Side-chain substitutions in a minibinder against a Pseudoalteromonas carrier domain

The target is a carrier domain-containing protein from Pseudoalteromonas, possibly just one domain of it.

Target sequence: MQNSNVVKDIVLEKAQATFSGIEIDEKTDFFSVGISSLAVVNFQMEVEQALNCTVETSELMANSTLGDWVNLYQSAAQTN

Starting binder, 69 residues: MSEEEKIREYMEEKSKKIFKKLEKLMDSEKMEKLAKFLEAIKNLKDPEKKKELFEKFIDELEELLEENQ

The two are predicted to dock like this:
Amino acid sequence: MQNSNVVKDIVLEKAQATFSGIEIDEKTDFFSVGISSLAVVNFQMEVEQALNCTVETSELMANSTLGDWVNLYQSAAQTN
Amino acid sequence: MSEEEKIREYMEEKSKKIFKKLEKLMDSEKMEKLAKFLEAIKNLKDPEKKKELFEKFIDELEELLEENQ
Repeated sequence: MQNSNVVKDIVLEKAQATFSGIEIDEKTDFFSVGISSLAVVNFQMEVEQALNCTVETSELMANSTLGDWVNLYQSAAQTN
Repeated sequence: MSEEEKIREYMEEKSKKIFKKLEKLMDSEKMEKLAKFLEAIKNLKDPEKKKELFEKFIDELEELLEENQ
């Protein structure tokens, strides 16, 4: 079982790597700042590989801020 | 046919064509994630956001196909 702080650190690390230094805060919707759909798909893949857990893509799309993804993956990792 | 059904059929026809071309360029893990992303777009409740994200997604995939020519 991964620690909730570790999950957050991994998600944030993968976001920084995937978005190539684009600075977004945890409340900004990915799709409102011009981040590509392919970058978001790659981000999901990187996070899920690192955490060895999954979140439904429909939930991720409905909750498309960085903070939302941290929360969703924290919940999923508890049941990993 | 309702407007929602017309949009759904348009999305299915367009996506089927482009995914068939993409499967020759991408591994199965990436193709599965792209398919799930497409399904998530189709399930969005806001029809304006759904259309916008679908067209953006398809345009990005078409660019990828052109870059690999």

Binding was never measured, and every structure and outcome here comes from a prediction model.

What happens with F37G, when the binder's Phe37, in helix 2, lies against the target's Phe31, Ser37, Val40, Val41 and Met61? Predicted binding is far weaker, and the model cannot place the binder reliably. Glycine has no side chain, so it probably leaves this largely hydrophobic patch uncovered.

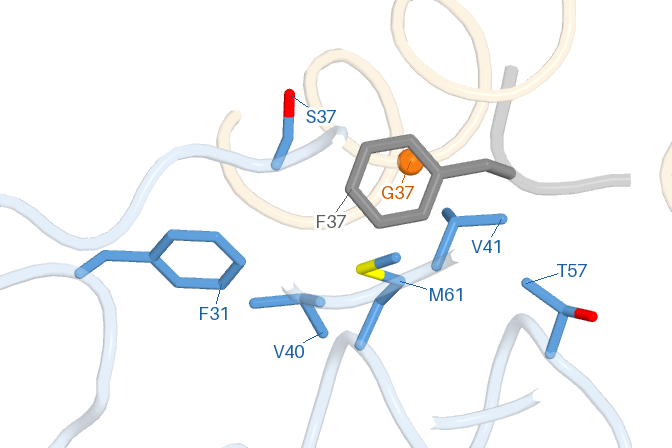
F37G, with the old side chain in gray, the new residue in orange and target residues, including Phe31, Val41 and Met61, in blue. Dashes in these pictures mark polar contacts in a single prediction; a bond that most other predictions lack is treated as absent in the text.

How about L61D, in helix 3, where the binder's leucine only grazes the target's Leu38? The variant is inferior by the score. Aspartate finds no lasting partner, while the binder's Lys30 loses its contacts and Lys33 its salt bridge. A charge near this hydrophobic edge may shift the whole binder.

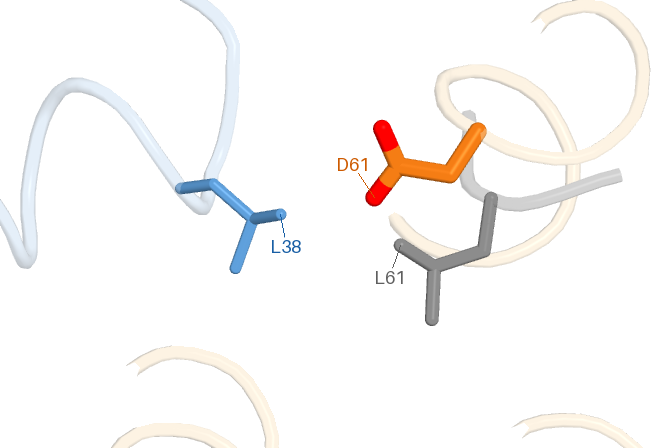
L61D near the target's Leu38, with the old binder overlaid on the new pose.

The binder's Lys30, in helix 2, hydrogen-bonds to the target's Asn42 and rests on Met45. What does K30W do? It is predicted to be helpful, and this variant becomes the parent, the design on which further substitutions are made. Tryptophan gives up the hydrogen bond but covers the target's Val41, Asn42 and Met45, suggesting that broad nonpolar contact is worth more here.

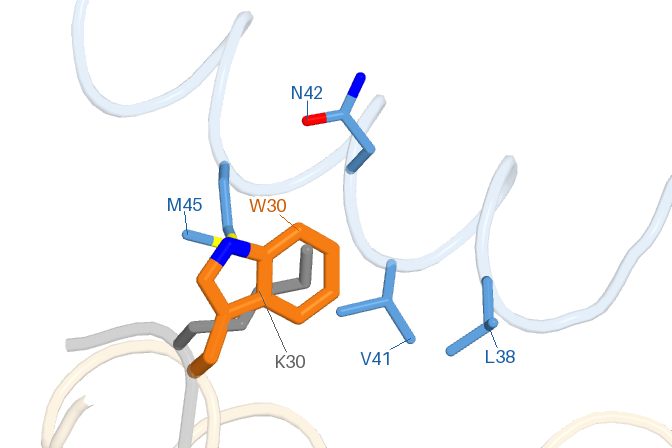
K30W beside the target's Val41, Asn42 and Met45.

What of F57K, which replaces a helix 3 phenylalanine lying against the target's Ser37? By the model, the variant is much less likely to bind, and no dependable pose emerges. Perhaps the ring sits in an enclosed space that suits a charge poorly.

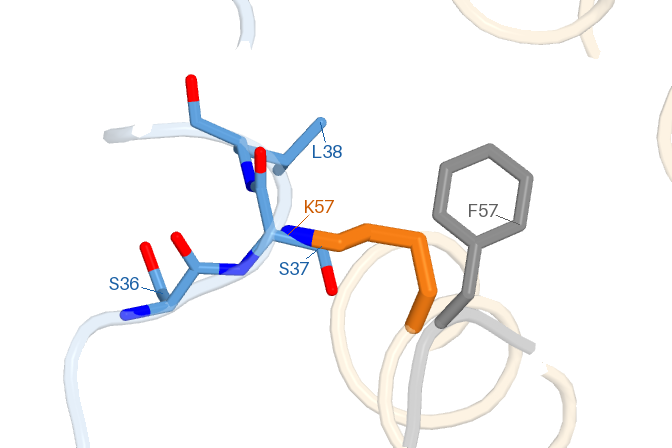
F57K near the target's Ser36, Ser37 and Leu38, with the variant overlaid on the parent's pose.

The binder's Lys33 leans on the target's Met45 and forms a salt bridge with Glu48. How does K33V compare? Predicted binding is weaker. Valine just brushes the target's Val41, and the binder's Glu29 and Trp30 also come off Met45, despite new contacts elsewhere. Valine seems too short to reach lysine's partners.

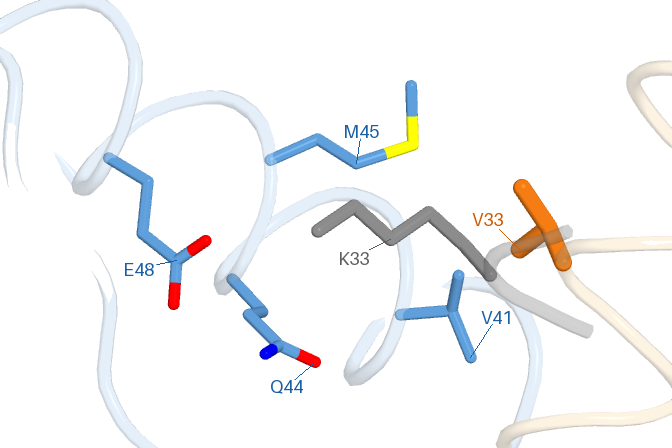
K33V with the target's Val41, Met45 and Glu48.

Ala40, in the binder's helix 2, nestles against the target's Thr57, Ser58 and Met61. What follows from A40N? The substitution is predicted to be very harmful, leaving no trustworthy pose. A larger, polar side chain probably cannot fit where a methyl group sat.

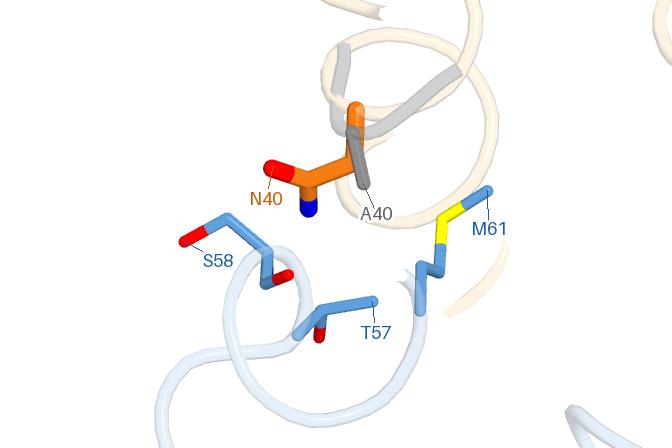
A40N facing the target's Thr57, Ser58 and Met61.

In helix 3, the binder's Glu60 touches the target's Ser36 and Ser37, hydrogen-bonding to the latter, backbone included. What is the effect of E60Q? By the score, it is inferior to the parent. Glutamine keeps the backbone bond and touches Leu38, but the binder's Lys56 loses its hold on the target's Ile35 and Ser36. Ser37 begins a helix, where exposed backbone NH groups may prefer a negative charge to a neutral amide.

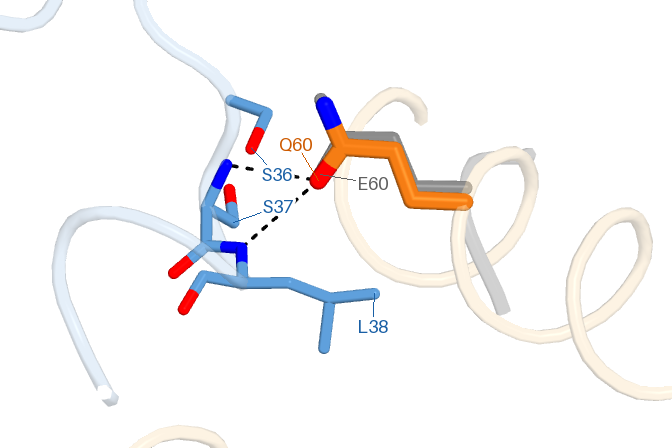
E60Q at the target's Ser36, Ser37 and Leu38.

And E60K, which puts a positive charge against those same serines? Here predicted binding is much weaker. Lysine touches only the target's Leu38, the hydrogen bonds vanish, and the binder's Lys56 again lets go. Lysine cannot accept bonds from backbone NH groups, which likely explains the loss.

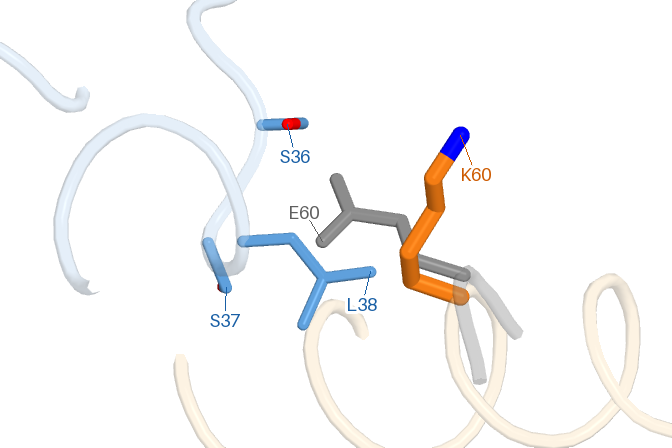
E60K at the target's Ser36, Ser37 and Leu38.

The binder's Leu64 makes only glancing contact with the target's Leu38. Where does L64G leave the design? It is less likely to bind, by the model. Glycine has no consistent contact, but so small a change explains little; it may also loosen helix 3.

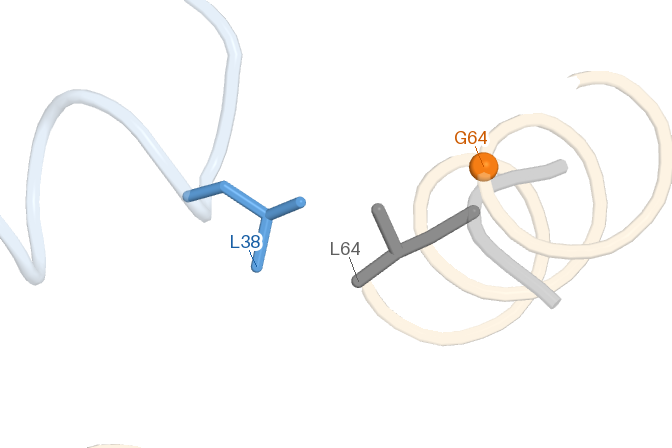
L64G near the target's Leu38.

How does F57H fare, exchanging the binder's ring against the target's Ser37 for a smaller, polar one? The variant is far inferior by the score. Histidine touches the target's Ser37 and Leu38, but the binder's Trp30 slips from Val41 and Asn42 toward Leu38, and Phe37 loses Val40. As with lysine, polarity here may disturb how the binder sits.

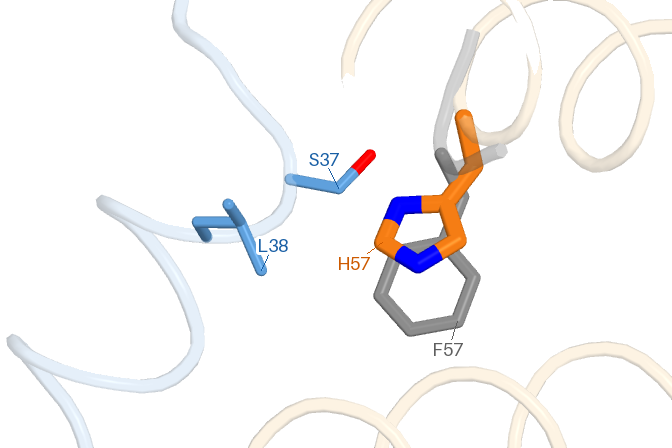
F57H with the target's Ser37 and Leu38.

The binder's Lys49 forms a salt bridge with the target's Asp29. Does K49R matter? It is predicted to be harmless, with no real gain, so the parent keeps lysine. Arginine preserves the bridge and adds a hydrogen bond to the target's Ser64. Either positive side chain appears to serve.

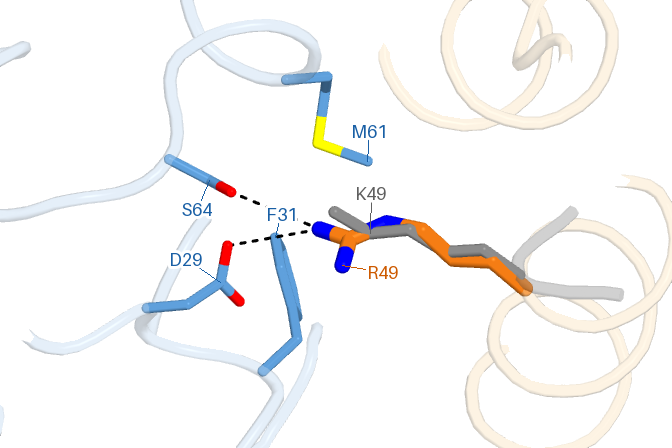
K49R with the target's Asp29 and Ser64.

What about A40S, adding a hydroxyl to the binder's alanine against the target's Thr57, Ser58 and Met61? The model makes this variant less likely to bind. Serine retains all three neighbors, though the binder's Phe37 loses the target's Val40. Together with asparagine, this suggests a spot for something small and nonpolar.

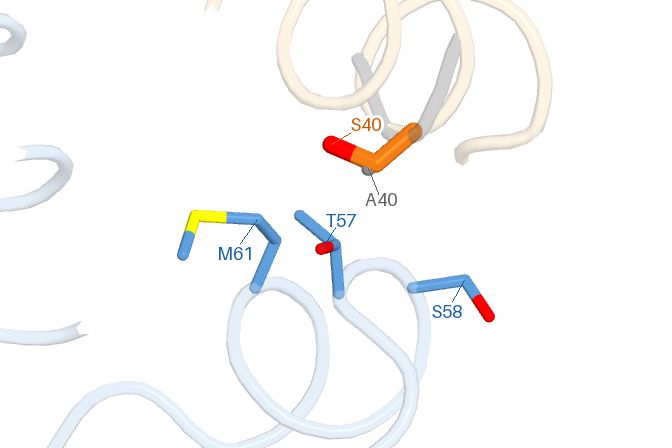
A40S facing the target's Thr57, Ser58 and Met61.

F57Y adds a hydroxyl to the binder's phenylalanine beside the target's Ser37. What is the result? Predicted binding is far weaker, and the binder's placement becomes uncertain. Lysine, histidine and tyrosine all bring polar atoms, so the site seems to need a purely nonpolar ring.

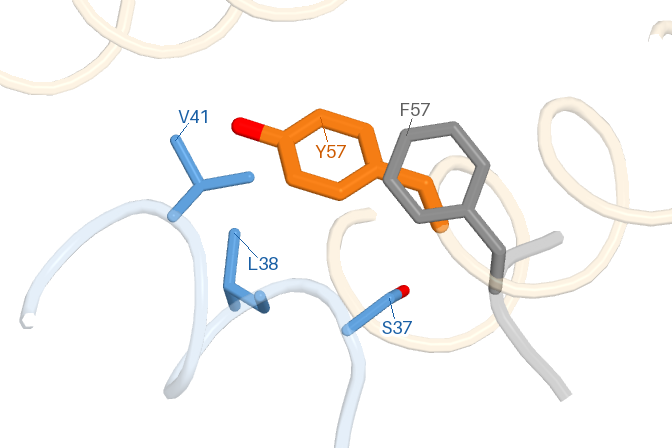
F57Y near the target's Ser37, Leu38 and Val41.

The binder's Leu34 rests on the target's Val41. What changes with its isomer, in L34I? The substitution is predicted to be harmful. Isoleucine makes no stable contact, and contacts around the target's Ser36 and Ser37 rearrange. Branching closer to the backbone probably gives the wrong shape for meeting Val41.

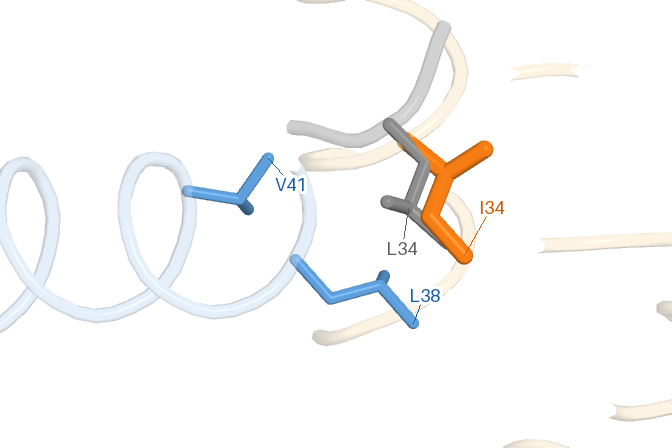
L34I beside the target's Leu38 and Val41.

What does K33Y make of the binder lysine's contact with the target's Met45 and its salt bridge to Glu48? This variant is superior by the score and takes over as parent. Tyrosine lies along the target's Gln44, Met45 and Glu48 and hydrogen-bonds to Glu48, while the binder's Glu29 gains a bond to Gln49. Unlike valine, it has the reach, which appears to count for more than charge.

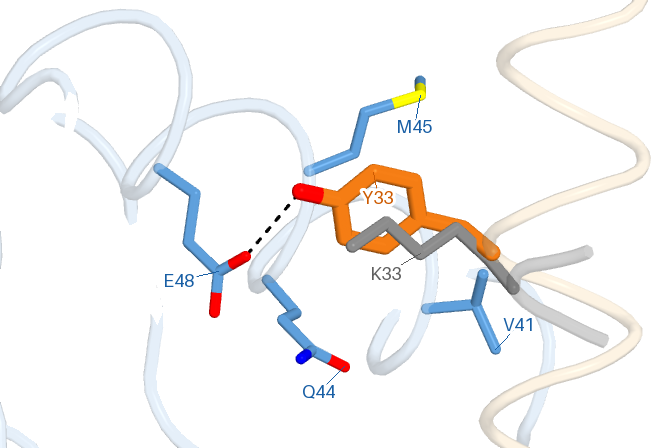
K33Y with the target's Gln44, Met45 and Glu48.

In this parent, the binder's Glu60 touches the target's Ser36, Ser37 and Leu38, bonding to the backbone of the last two. How does E60I do? Its predicted binding is weaker. Isoleucine touches all three without hydrogen bonds, and the binder's Leu53 and Lys56 lose their links to the target's Phe31 and Ile35. Filling the space apparently cannot replace the carboxylate.

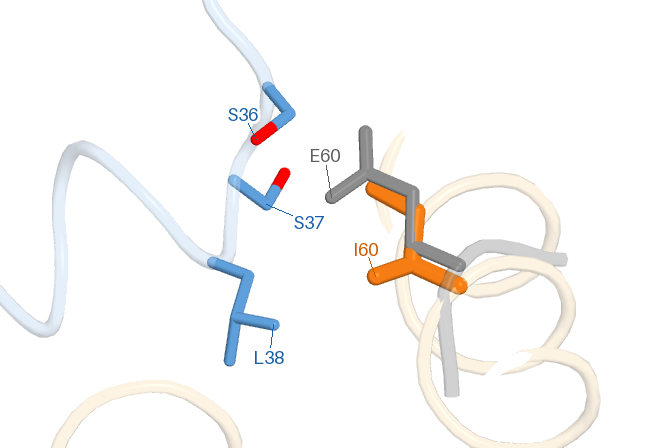
E60I at the target's Ser36, Ser37 and Leu38.

What happens when L34W replaces the binder's leucine on the target's Val41? By the model, binding becomes much less likely. Tryptophan touches both Leu38 and Val41 of the target, so the contacts do not explain the drop. Its bulk may strain a site that, judging also from isoleucine, is particular about shape.

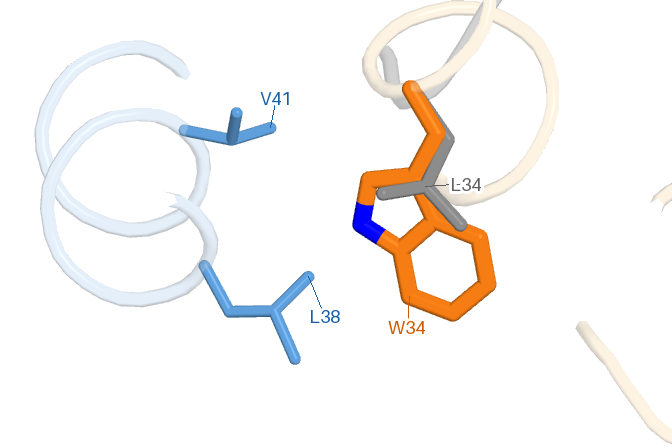
L34W beside the target's Leu38 and Val41.

The binder's Phe37 now touches the target's Phe31, Ser37, Val41 and Met61. What does F37Y bring? Predicted binding is stronger, and the substitution is kept. Tyrosine holds the target's Ser37, Val41 and Met61 but loses Phe31, while the binder's Phe57 regains Ser37. No new hydrogen bond appears, so the gain is not clearly explained; the ring that glycine lacked may simply settle better.

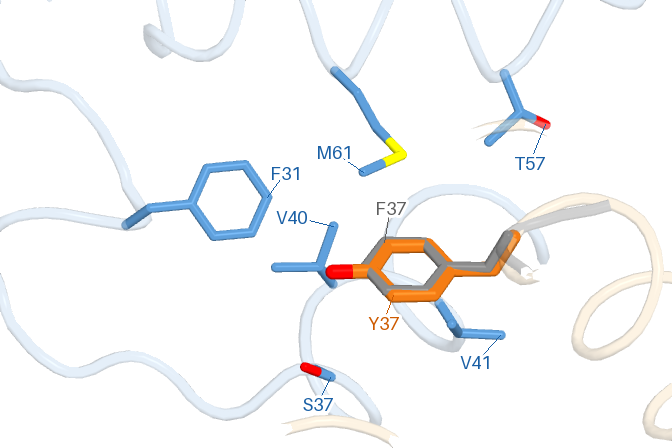
F37Y among the target's Phe31, Ser37, Val41 and Met61.

The best design carries K30W, K33Y and F37Y. It is far superior to the start by the score, and its interface is modelled with confidence.

Final binder: MSEEEKIREYMEEKSKKIFKKLEKLMDSEWMEYLAKYLEAIKNLKDPEKKKELFEKFIDELEELLEENQ

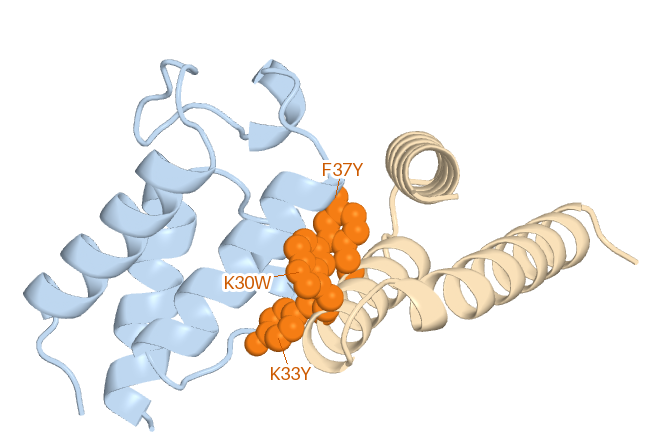
The final complex, with the target in pale blue, the binder in pale orange and the side chains that differ from the start as orange spheres.

What, then, does this target want? Along the binder's helix 2, the predictions favor broad aromatic side chains: Trp30 over the target's Val41, Asn42 and Met45, Tyr33 reaching Met45 and Glu48, and Tyr37 over Ser37, Val41 and Met61. The same helix does best with leucine at 34, against the target's Val41, and a small, nonpolar alanine at 40, against Thr57, Ser58 and Met61.

In the binder's helix 3, they favor phenylalanine at 57 and glutamate at 60, where it bonds to the backbone of the target's Ser37 and Leu38. Leucines at 61 and 64 are worth keeping despite their faint contacts, while 49 accepts lysine or arginine. The predictions argue against polar groups at binder positions 40 and 57, glycine at 37 or 64, a short side chain at 33, extra bulk or altered branching at 34, aspartate at 61, and any loss of the negative charge at 60, especially its reversal.